The starting design is a 73-residue minibinder that rests two helices against its target, protein-L-isoaspartate O-methyltransferase. All structures and binding effects described here come from computational prediction, not laboratory measurement.

Target sequence: MTIDYSHAREMMVEQQVRPWDVLDLRVLDVLARLPREAFVAESHKALAYADIELPLGHGQKMMKPVVEGRMLQALDLQPGDEVLEIGTGSGFISACLGELAREVLSLEIQPELAERARANLDAAKLGSNVRIEVADALQWQTQRHFDAICITGAVDTVPAHILKWLRPGGRLFVIQGRSPVMEAALIKADGSVQSLFETDIDYLLGAAPAPQFQL

Starting binder: DRAIRRVIQEMVDLAFDPENAGNPDLIKEAIDVATEAHLLLVYGGPLSDGEKAQILADLEQSPREFRAKFAAH

Computed backbone of the complex, before any changes:
């Protein structure tokens, strides 16, 4: 059997994303239009729309479609927004951000993933407003400020220097805390925190908590 | 359908377990089974519960066969 990607994409939106409180029509439109399969390796491309985390290599995974939808909705992007993505991965979220905002800077610590994400974007004819840099966000420094920041891997706590990159009125999406019950949260530039949902995803490289004395 | 999702998850876990990275035939077959199970979710709406159960039983045979081949001990 050969999967019809357009049909599978429609089913993903209707059966996975919308039922989990993703109601923003702009986000649903982006997920229904963009070819997620173009960001998945050929060996498992037919699983692009399954409700699972797909591996990217280098110990990294694509987030489930529902988590992506909840993140994009929480960011509440406006067409004039400048966005920082930490953890480019496959480039799929980078493409979604590019459709919803004015410009995207995306940081990826693994050079091979960054190169692949650029190639995926170009082949799909997406992300003309997306720039990818190879960087460790935990060490990276900038004088830029952003309207929205999303971190696509878990952290124990958000590093303070990243919060300082928010503009007034800006917001940051993060999944924080400890496995197996982490908090997906929206952190505003004024320091307020809105808890969104609970989940469990892999940590951003270098962001895992130190082991507790249980050994 | 929770049973079908379980088959997908099991085969994906098998295919991407680092210990199996050196066995491309195992990886390909596990992905093929996961793909067939996913197709059942996407296209299986017209099928009865009994028809889905039979297709799933056939698909679950493959994971058991893979575990048997892989279990060296």
């Amino acid at each position: 059997m050969t999967i019809d990607y357009s049909h599978a994409r429609e089913m993903m939106v209707e059966q996975q994303v919308r039922p989990w409180d993703v109601l923003d029509l702009r986000v649903l439109d982006v997920l229904a239009r963009l070819p997620r399969e173009a960001f998945v390796a050929e060996s498992h491309k037919a699983l692009a729309y399954a409700d699972i985390e797909l591996p990217l290599g280098h110990g990294q995974k694509m987030m489930k479609p529902v988590v992506e939808g909840r993140m994009l909705q929480a960011l509440d992007l406006q067409p004039g927004d400048e966005v920082l993505e930490i953890g480019t991965g496959s480039g799929f979220i980078s493409a979604c951000l590019g459709e919803l905002a004015r410009e995207v800077l995306s940081l990826e610590i693994q050079p091979e993933l960054a190169e692949r994400a650029r190639a995926n974007l170009d082949a799909a004819k997406l992300g003309s407003n997306v720039r990818i840099e190879v960087a460790d966000a935990l060490q990276w420094q900038t004088q830029r400020h952003f309207d929205a920041i999303c971190i696509t891997g878990a952290v124990d706590t958000v590093p303070a220097h990243i919060l300082k990159w928010l503009r007034p009125g800006g917001r940051l999406f993060v999944i924080q805390g400890r496995s197996p019950v982490m908090e997906a949260a929206l952190i505003k530039a004024d320091g307020s925190v809105q808890s969104l949902f609970e989940t469990d995803i892999d940590y951003l490289l270098g962001a895992a908590p130190a082991p507790q004395f249980q050994l | 359908d929770r049973a079908i999702r379980r088959v997908i998850q099991e085969m994906v876990d098998l295919a991407f377990d680092p210990e199996n990275a050196g066995n491309p035939d195992l990886i390909k077959e596990a992905i093929d089974v996961a793909t067939e199970a996913h197709l059942l979710l996407v296209y299986g709406g017209p099928l009865s519960d009994g028809e889905k159960a039979q297709i799933l039983a056939d698909l679950e045979q493959s994971p058991r066969e893979f575990r048997a081949k892989f279990a060296a001990h």

On the binder's first helix, Arg5 forms a salt bridge with target Asp51, Ile8 and Val12 lie against target Ile52, and Phe16 meets target His44 and Pro55. On the second, Ile31 touches target His44, Ala34 target Leu47, and His38 target Leu47 and Ala50. Binder Leu39, Val42 and Tyr43 engage the target's N-terminal segment. Each mutant is made from the working design, meaning the best so far, and compared with it.

## Mutant 1

Binder Ile31 touches target His44, and Leu39 touches target Met1 and Ile3. What does Ile31Val/Leu39Ile do?

The mutant ranks worse and is set aside. It cannot be placed reliably on the target, so contacts offer no explanation. Both substitutions stay hydrophobic, suggesting that side-chain shape matters at one site or both.

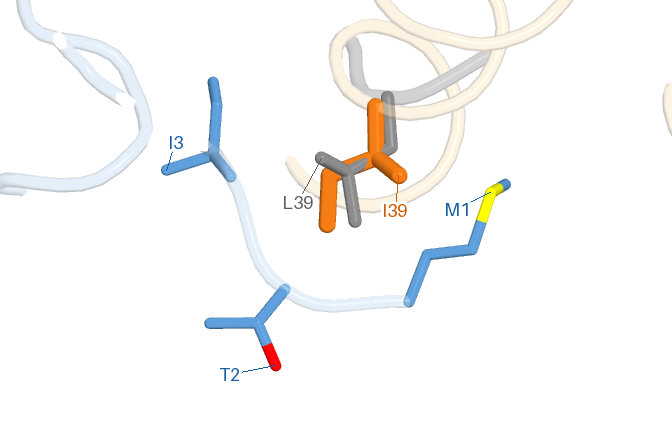
Leu39Ile near target Met1, Thr2 and Ile3, with the old side chain gray, the new one orange and target residues blue. Throughout, dashed lines are the polar contacts of just the one model drawn; only those that persist from model to model count as bonds in the text.

## Mutant 2

Binder Phe16 lies against target His44 and Pro55, while Tyr43 touches target Ile3 and His7 and hydrogen-bonds to the backbone of target Asp4. How does Phe16Asp/Tyr43Phe fare?

Computed binding goes up sharply, and this becomes the working design. Asp16 keeps the contact with target Pro55, and Phe43 sits against target Ile3, Asp4 and His7 without the hydrogen bond. Binder Gln9 now touches target Glu53 and binder Asp13 pairs with target Lys61, though binder Ala34 leaves target Leu47. Less bulk at position 16 may let the first helix settle better, but neither substitution is tested alone.

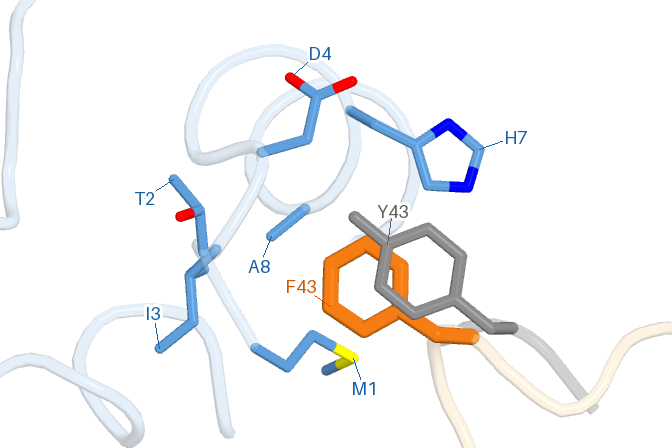
Tyr43Phe beside the target's N-terminal segment, including Ile3, Asp4 and His7.

## Mutant 3

Binder His38 rests on target Leu47 and Ala50, and Ile31 on target His44. What follows from Ile31Val/His38Gln?

The pair is predicted to impair binding severely and is dropped. No dependable bound arrangement emerges. Valine may reach less far, and glutamine lacks histidine's flat ring, but either explanation is conjecture.

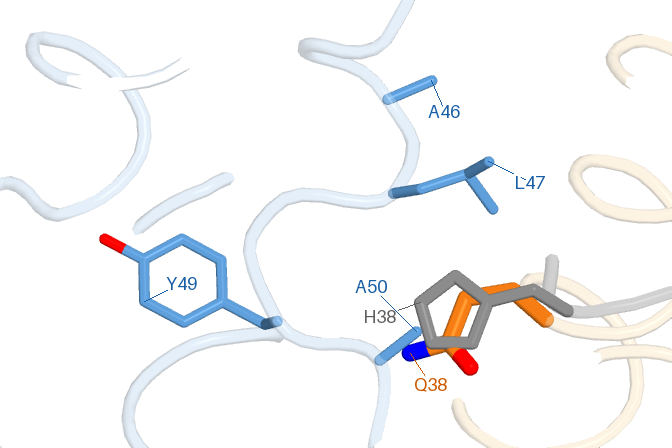
His38Gln with target Ala46, Leu47, Tyr49 and Ala50.

## Mutant 4

With binder His38 on target Leu47 and Ala50, and Phe43 on target Ile3, Asp4 and His7, what does His38Met/Phe43Asn do?

It ranks far worse, so the working design stands. Met38 adds contacts with target Ile3 and Tyr49, while Asn43 touches target Met1 and hydrogen-bonds to the target backbone at Thr2 and Asp4. Binder Arg5 and Ala34 also gain contacts, but binder Ile8 and Gln9 lose target Ile52 and Glu53. The additions apparently cannot replace the aromatic packing and the first helix's hold.

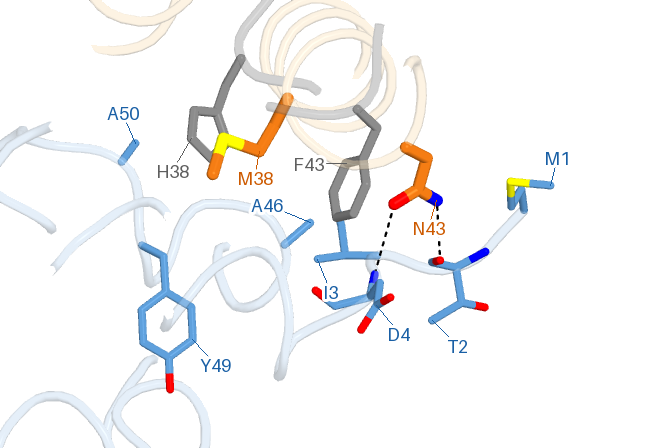
His38Met/Phe43Asn with target Met1 through Asp4, Tyr49 and Ala50.

## Mutant 5

Binder Arg6 and Leu40 have no lasting target contact, and Thr35 only grazes target Ala46 and Leu47. What is the effect of Arg6Glu/Thr35Ser/Leu40Arg?

It is expected to enhance affinity, and all three substitutions enter the working design. Glu6 and Arg40 still lack target partners, and Ser35 grazes the same residues, so contacts do not explain the gain. A more polar surface or steadier helices might contribute.

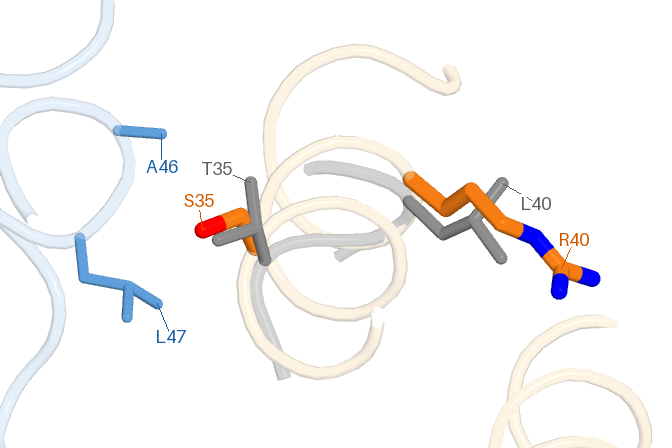
Thr35Ser/Leu40Arg with target Ala46 and Leu47.

## Mutant 6

Binder Arg5 now hydrogen-bonds to target Gln16. Binder Gln9 touches target Ile52 and Glu53, bonding to the latter's backbone, and Ile31 meets target His44. How does Arg5His/Gln9Arg/Ile31Asn compare?

Computed binding goes down steeply, and the mutant is discarded. Its placement is uncertain, and with substitutions on both helices, the loss cannot be assigned to any one.

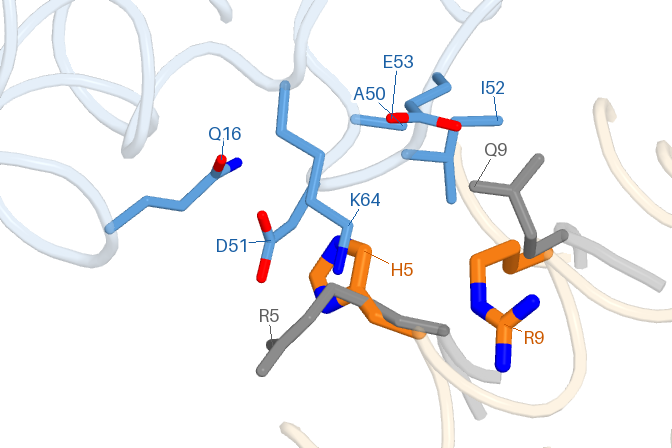
Arg5His/Gln9Arg near target Gln16, Asp51, Ile52 and Glu53.

## Mutant 7

Binder Ala3 has no regular target partner, whereas Leu39 touches target Ile3. What happens with Ala3Arg/Leu39Glu?

This mutant ranks worse and is not kept. Arg3 finds no partner, Glu39 only brushes target Ala46, and binder Phe43 also loses target Ile3. A carboxylate plausibly disrupts the small hydrophobic cluster around that isoleucine.

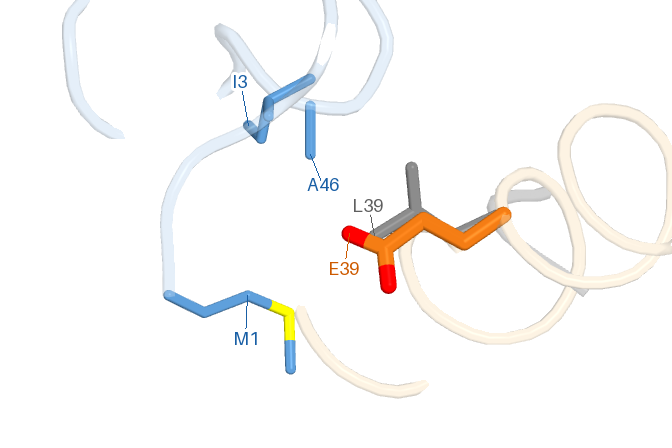
Leu39Glu with target Met1, Ile3 and Ala46.

## Mutant 8

Binder Arg5 hydrogen-bonds to target Gln16, and Gln9 to the backbone of target Glu53. Where does Arg5Lys/Gln9Arg land?

It is expected to reduce affinity greatly and is rejected. Lys5 makes no lasting contact, and Arg9 retains only target Ile52. Binder Ile8, Val12 and Asp13 lose target Ile52, Pro55 and Lys61, respectively. Losing the hydrogen bonds may unseat much of the first helix.

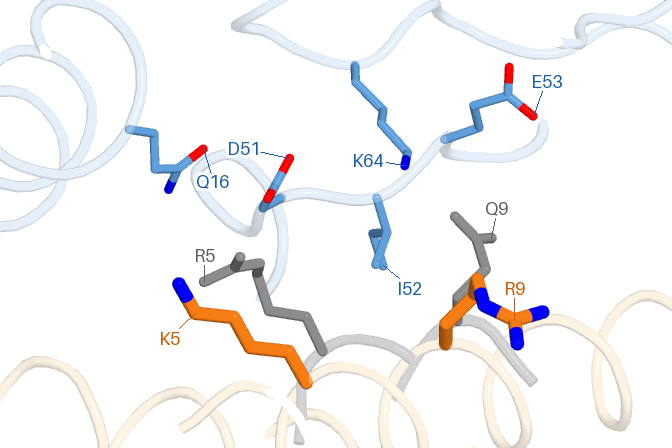
Arg5Lys/Gln9Arg near target Gln16, Ile52, Glu53 and Lys64.

## Mutant 9

Binder Leu14 makes no sustained target contact, and Ser35 skims target Ala46 and Leu47. What comes of Leu14Ala/Ser35Thr?

The pair ranks far worse and goes no further. Contacts are essentially unchanged and do not account for this. Leucine may support the binder's own fold in a way that the smaller alanine cannot, though that substitution is not isolated.

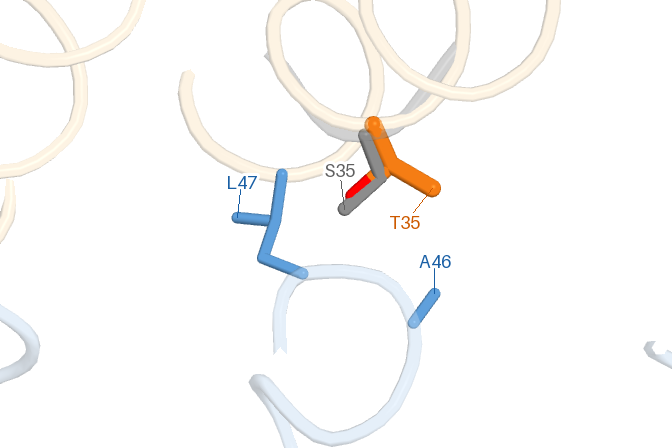
Ser35Thr beside target Ala46 and Leu47.

## Mutant 10

Binder Arg5 engages target Gln16, and Ala34 lightly touches target Leu47. What does Arg5Tyr/Ala34Met do?

Computed binding stays about level, and the working design is retained. Tyr5 lies on target Ala50, Asp51 and Ile52, while Met34 still only skims target Leu47. The ring's packing may offset the lost hydrogen bond.

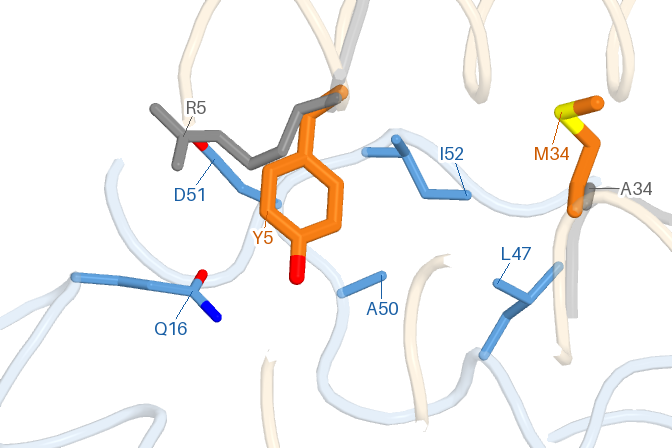
Arg5Tyr/Ala34Met with target Gln16, Leu47 and Ala50 through Ile52.

## Mutant 11

Binder Asp13 pairs with target Lys61, His38 covers target Leu47 and Ala50, and Val42 touches target Ala8 and Met11. How does Asp13Glu/His38Glu/Val42Phe fare?

It is predicted to impair binding and is left behind. Glu13 keeps the salt bridge but approaches target Glu53, and Glu38 keeps histidine's partners. Phe42 touches target Met11 and Tyr49, with a backbone hydrogen bond to target His7. Repulsion at position 13, or charge against a nonpolar patch at 38, could explain the decline.

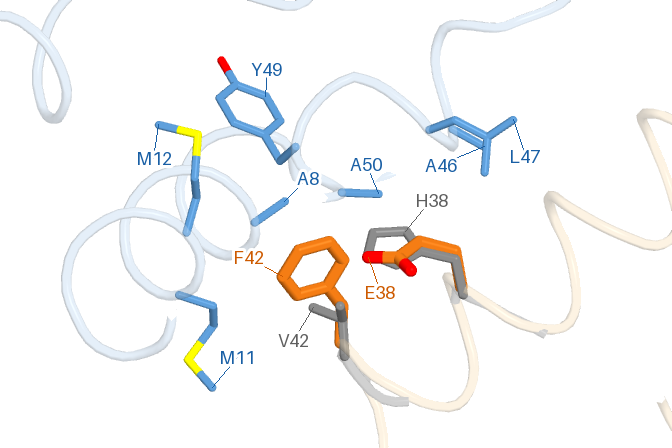
His38Glu/Val42Phe with target Ala8, Met11, Leu47, Tyr49 and Ala50.

## Mutant 12

Binder Gln9 contacts target Ile52 and Glu53, and Ile31 contacts target His44. What is the result of Gln9Val/Ile31Gln?

Computed binding goes down markedly, so neither substitution stays. There is no trustworthy placement to inspect. Valine's side chain cannot hydrogen-bond as Gln9 does, and glutamine makes position 31 polar, so either might contribute.

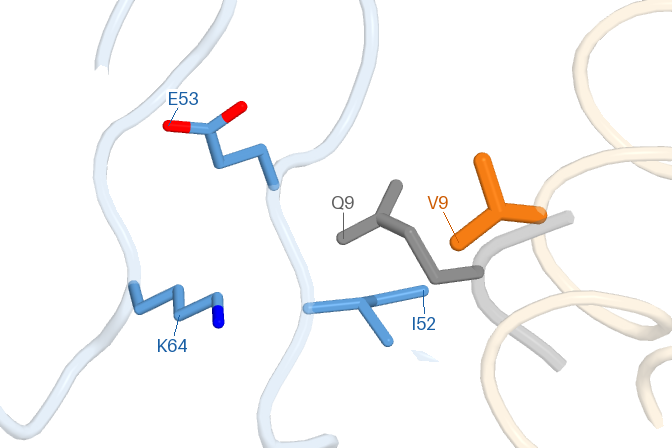
Gln9Val with target Ile52, Glu53 and Lys64.

## Mutant 13

Given binder Asp13's salt bridge to target Lys61 and His38's place on target Leu47 and Ala50, what does Asp13Tyr/His38Ile do?

It ranks far worse and is passed over. Tyr13 hydrogen-bonds to target Glu53 and leans on target Lys61, and Ile38 keeps histidine's partners, but binder Ile8 loses target Ile52. The missing charge pair or a poorer fit of the branched isoleucine may be responsible.

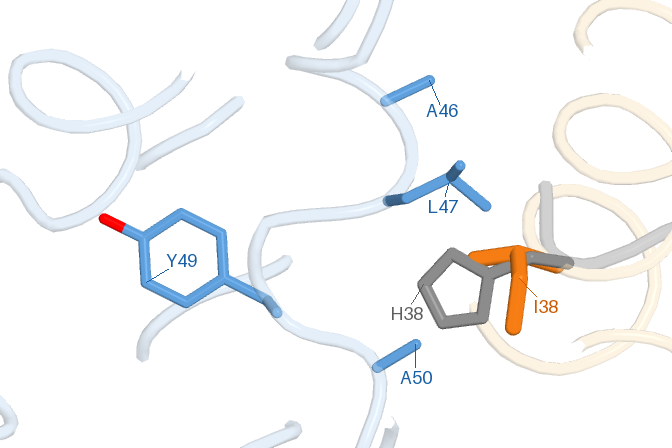
His38Ile with target Ala46, Leu47, Tyr49 and Ala50.

## Mutant 14

Binder Arg5 bonds to target Gln16, Ile27 has no regular target partner, and Ser35 grazes target Ala46 and Leu47. How does Arg5Tyr/Ile27Ser/Ser35Thr compare?

Expected affinity is about the same, and the working design stays. Tyr5 spans target Gln16 and Ala50 through Ile52, while Ser27 and Thr35 add no contacts. Binder Asp16 and Val42 gain hydrogen bonds to target His44 and His7, respectively, as binder Val12 loses target Pro55, so gains and losses may cancel. Thr35 appears tolerable here, which casts more suspicion on Leu14Ala in mutant 9.

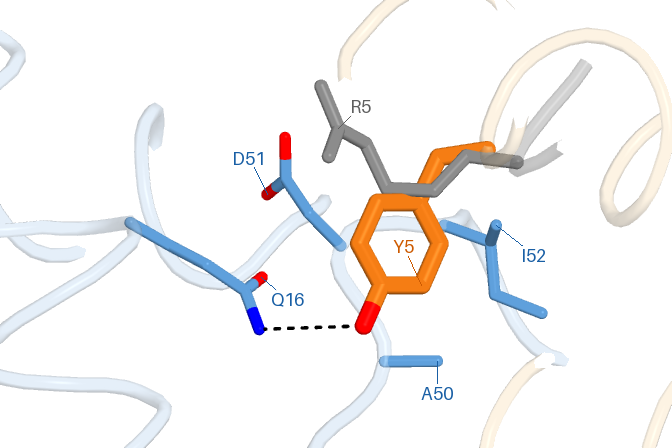
Arg5Tyr with target Gln16, Ala50, Asp51 and Ile52.

## Mutant 15

Binder Arg5 contacts target Gln16, while Asn20 sits in a binder loop without a target partner. What happens with Arg5Met/Asn20Lys?

The mutant ranks about equally and is not adopted. Met5 touches target Ala50, and Lys20 remains unengaged. Together with the tyrosine mutants, this suggests that packing can stand in for arginine's hydrogen bond.

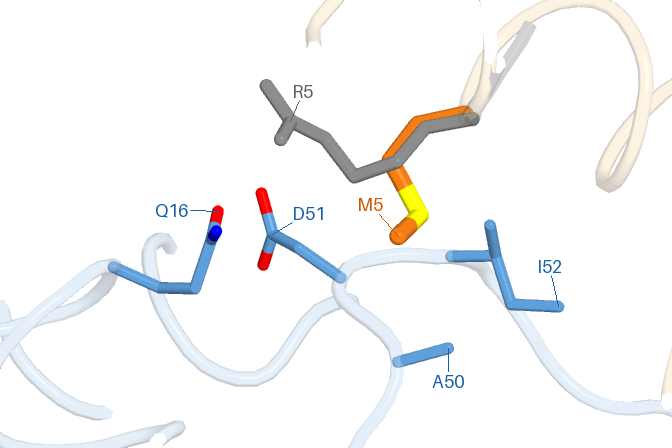
Arg5Met with target Gln16, Ala50, Asp51 and Ile52.

## Mutant 16

Binder His38 meets target Leu47 and Ala50, and Phe43 meets target Ile3, Asp4 and His7. What follows from His38Met/Phe43Tyr?

The pair is expected to reduce affinity substantially and is dropped. Both new residues keep the old partners, and Tyr43 restores the hydrogen bond to the backbone of target Asp4. Binder Ala34 regains target Leu47, and binder Val42 trades target Met11 for a backbone bond to target His7. These contacts hardly explain the loss. Every mutant replacing His38 ranks lower, hinting that its ring matters, although the tyrosine hydroxyl may also carry a cost.

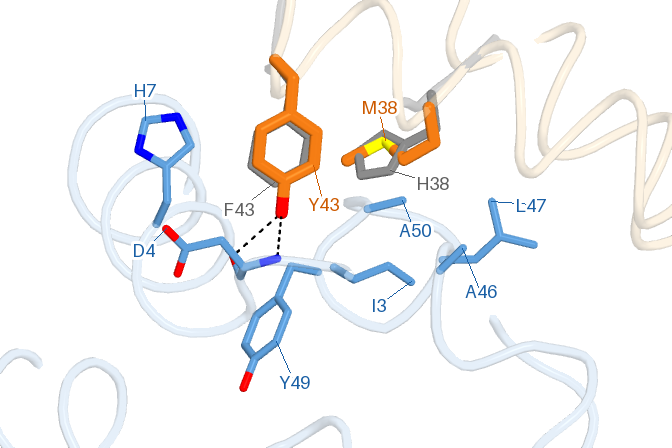
His38Met/Phe43Tyr with target Ile3, Asp4, His7, Leu47 and Ala50.

## The resulting design

The best design overall is mutant 5, which carries Arg6Glu/Phe16Asp/Thr35Ser/Leu40Arg/Tyr43Phe. It ranks far better than the start, and its interface is predicted with confidence.

Final binder: DRAIREVIQEMVDLADDPENAGNPDLIKEAIDVASEAHLRLVFGGPLSDGEKAQILADLEQSPREFRAKFAAH

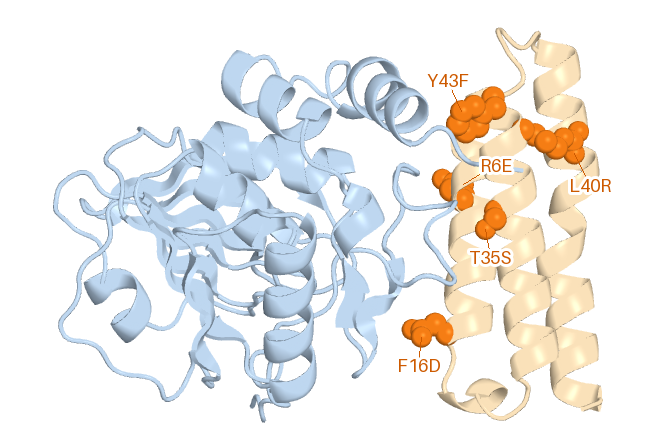
The whole final complex, with the target pale blue, the binder pale orange and side chains that differ from the start as orange spheres.

On the binder's first helix, the predictions favor hydrophobic Ile8 and Val12 against target Ile52, Gln9 bonded to the backbone of target Glu53, and a short acidic side chain at 13 facing target Lys61. Aspartate at 16, beside target Pro55, is favored jointly with phenylalanine at 43. Position 5 seems adaptable, accepting arginine, tyrosine or methionine.

On the second helix, they favor Ile31 against target His44, His38 over target Leu47 and Ala50, and nonpolar Leu39, Val42 and Phe43 against the target's Ile3, His7, Ala8 and Met11.

Because every mutant combines substitutions, these preferences are inferences. The predictions argue against replacing binder Gln9, Asp13, Ile31 or His38, placing a negative charge at 39 or a small polar residue at 43, and shrinking Leu14, even though it has no steady partner on the target. They favor keeping both helices seated over adding contacts at any single site.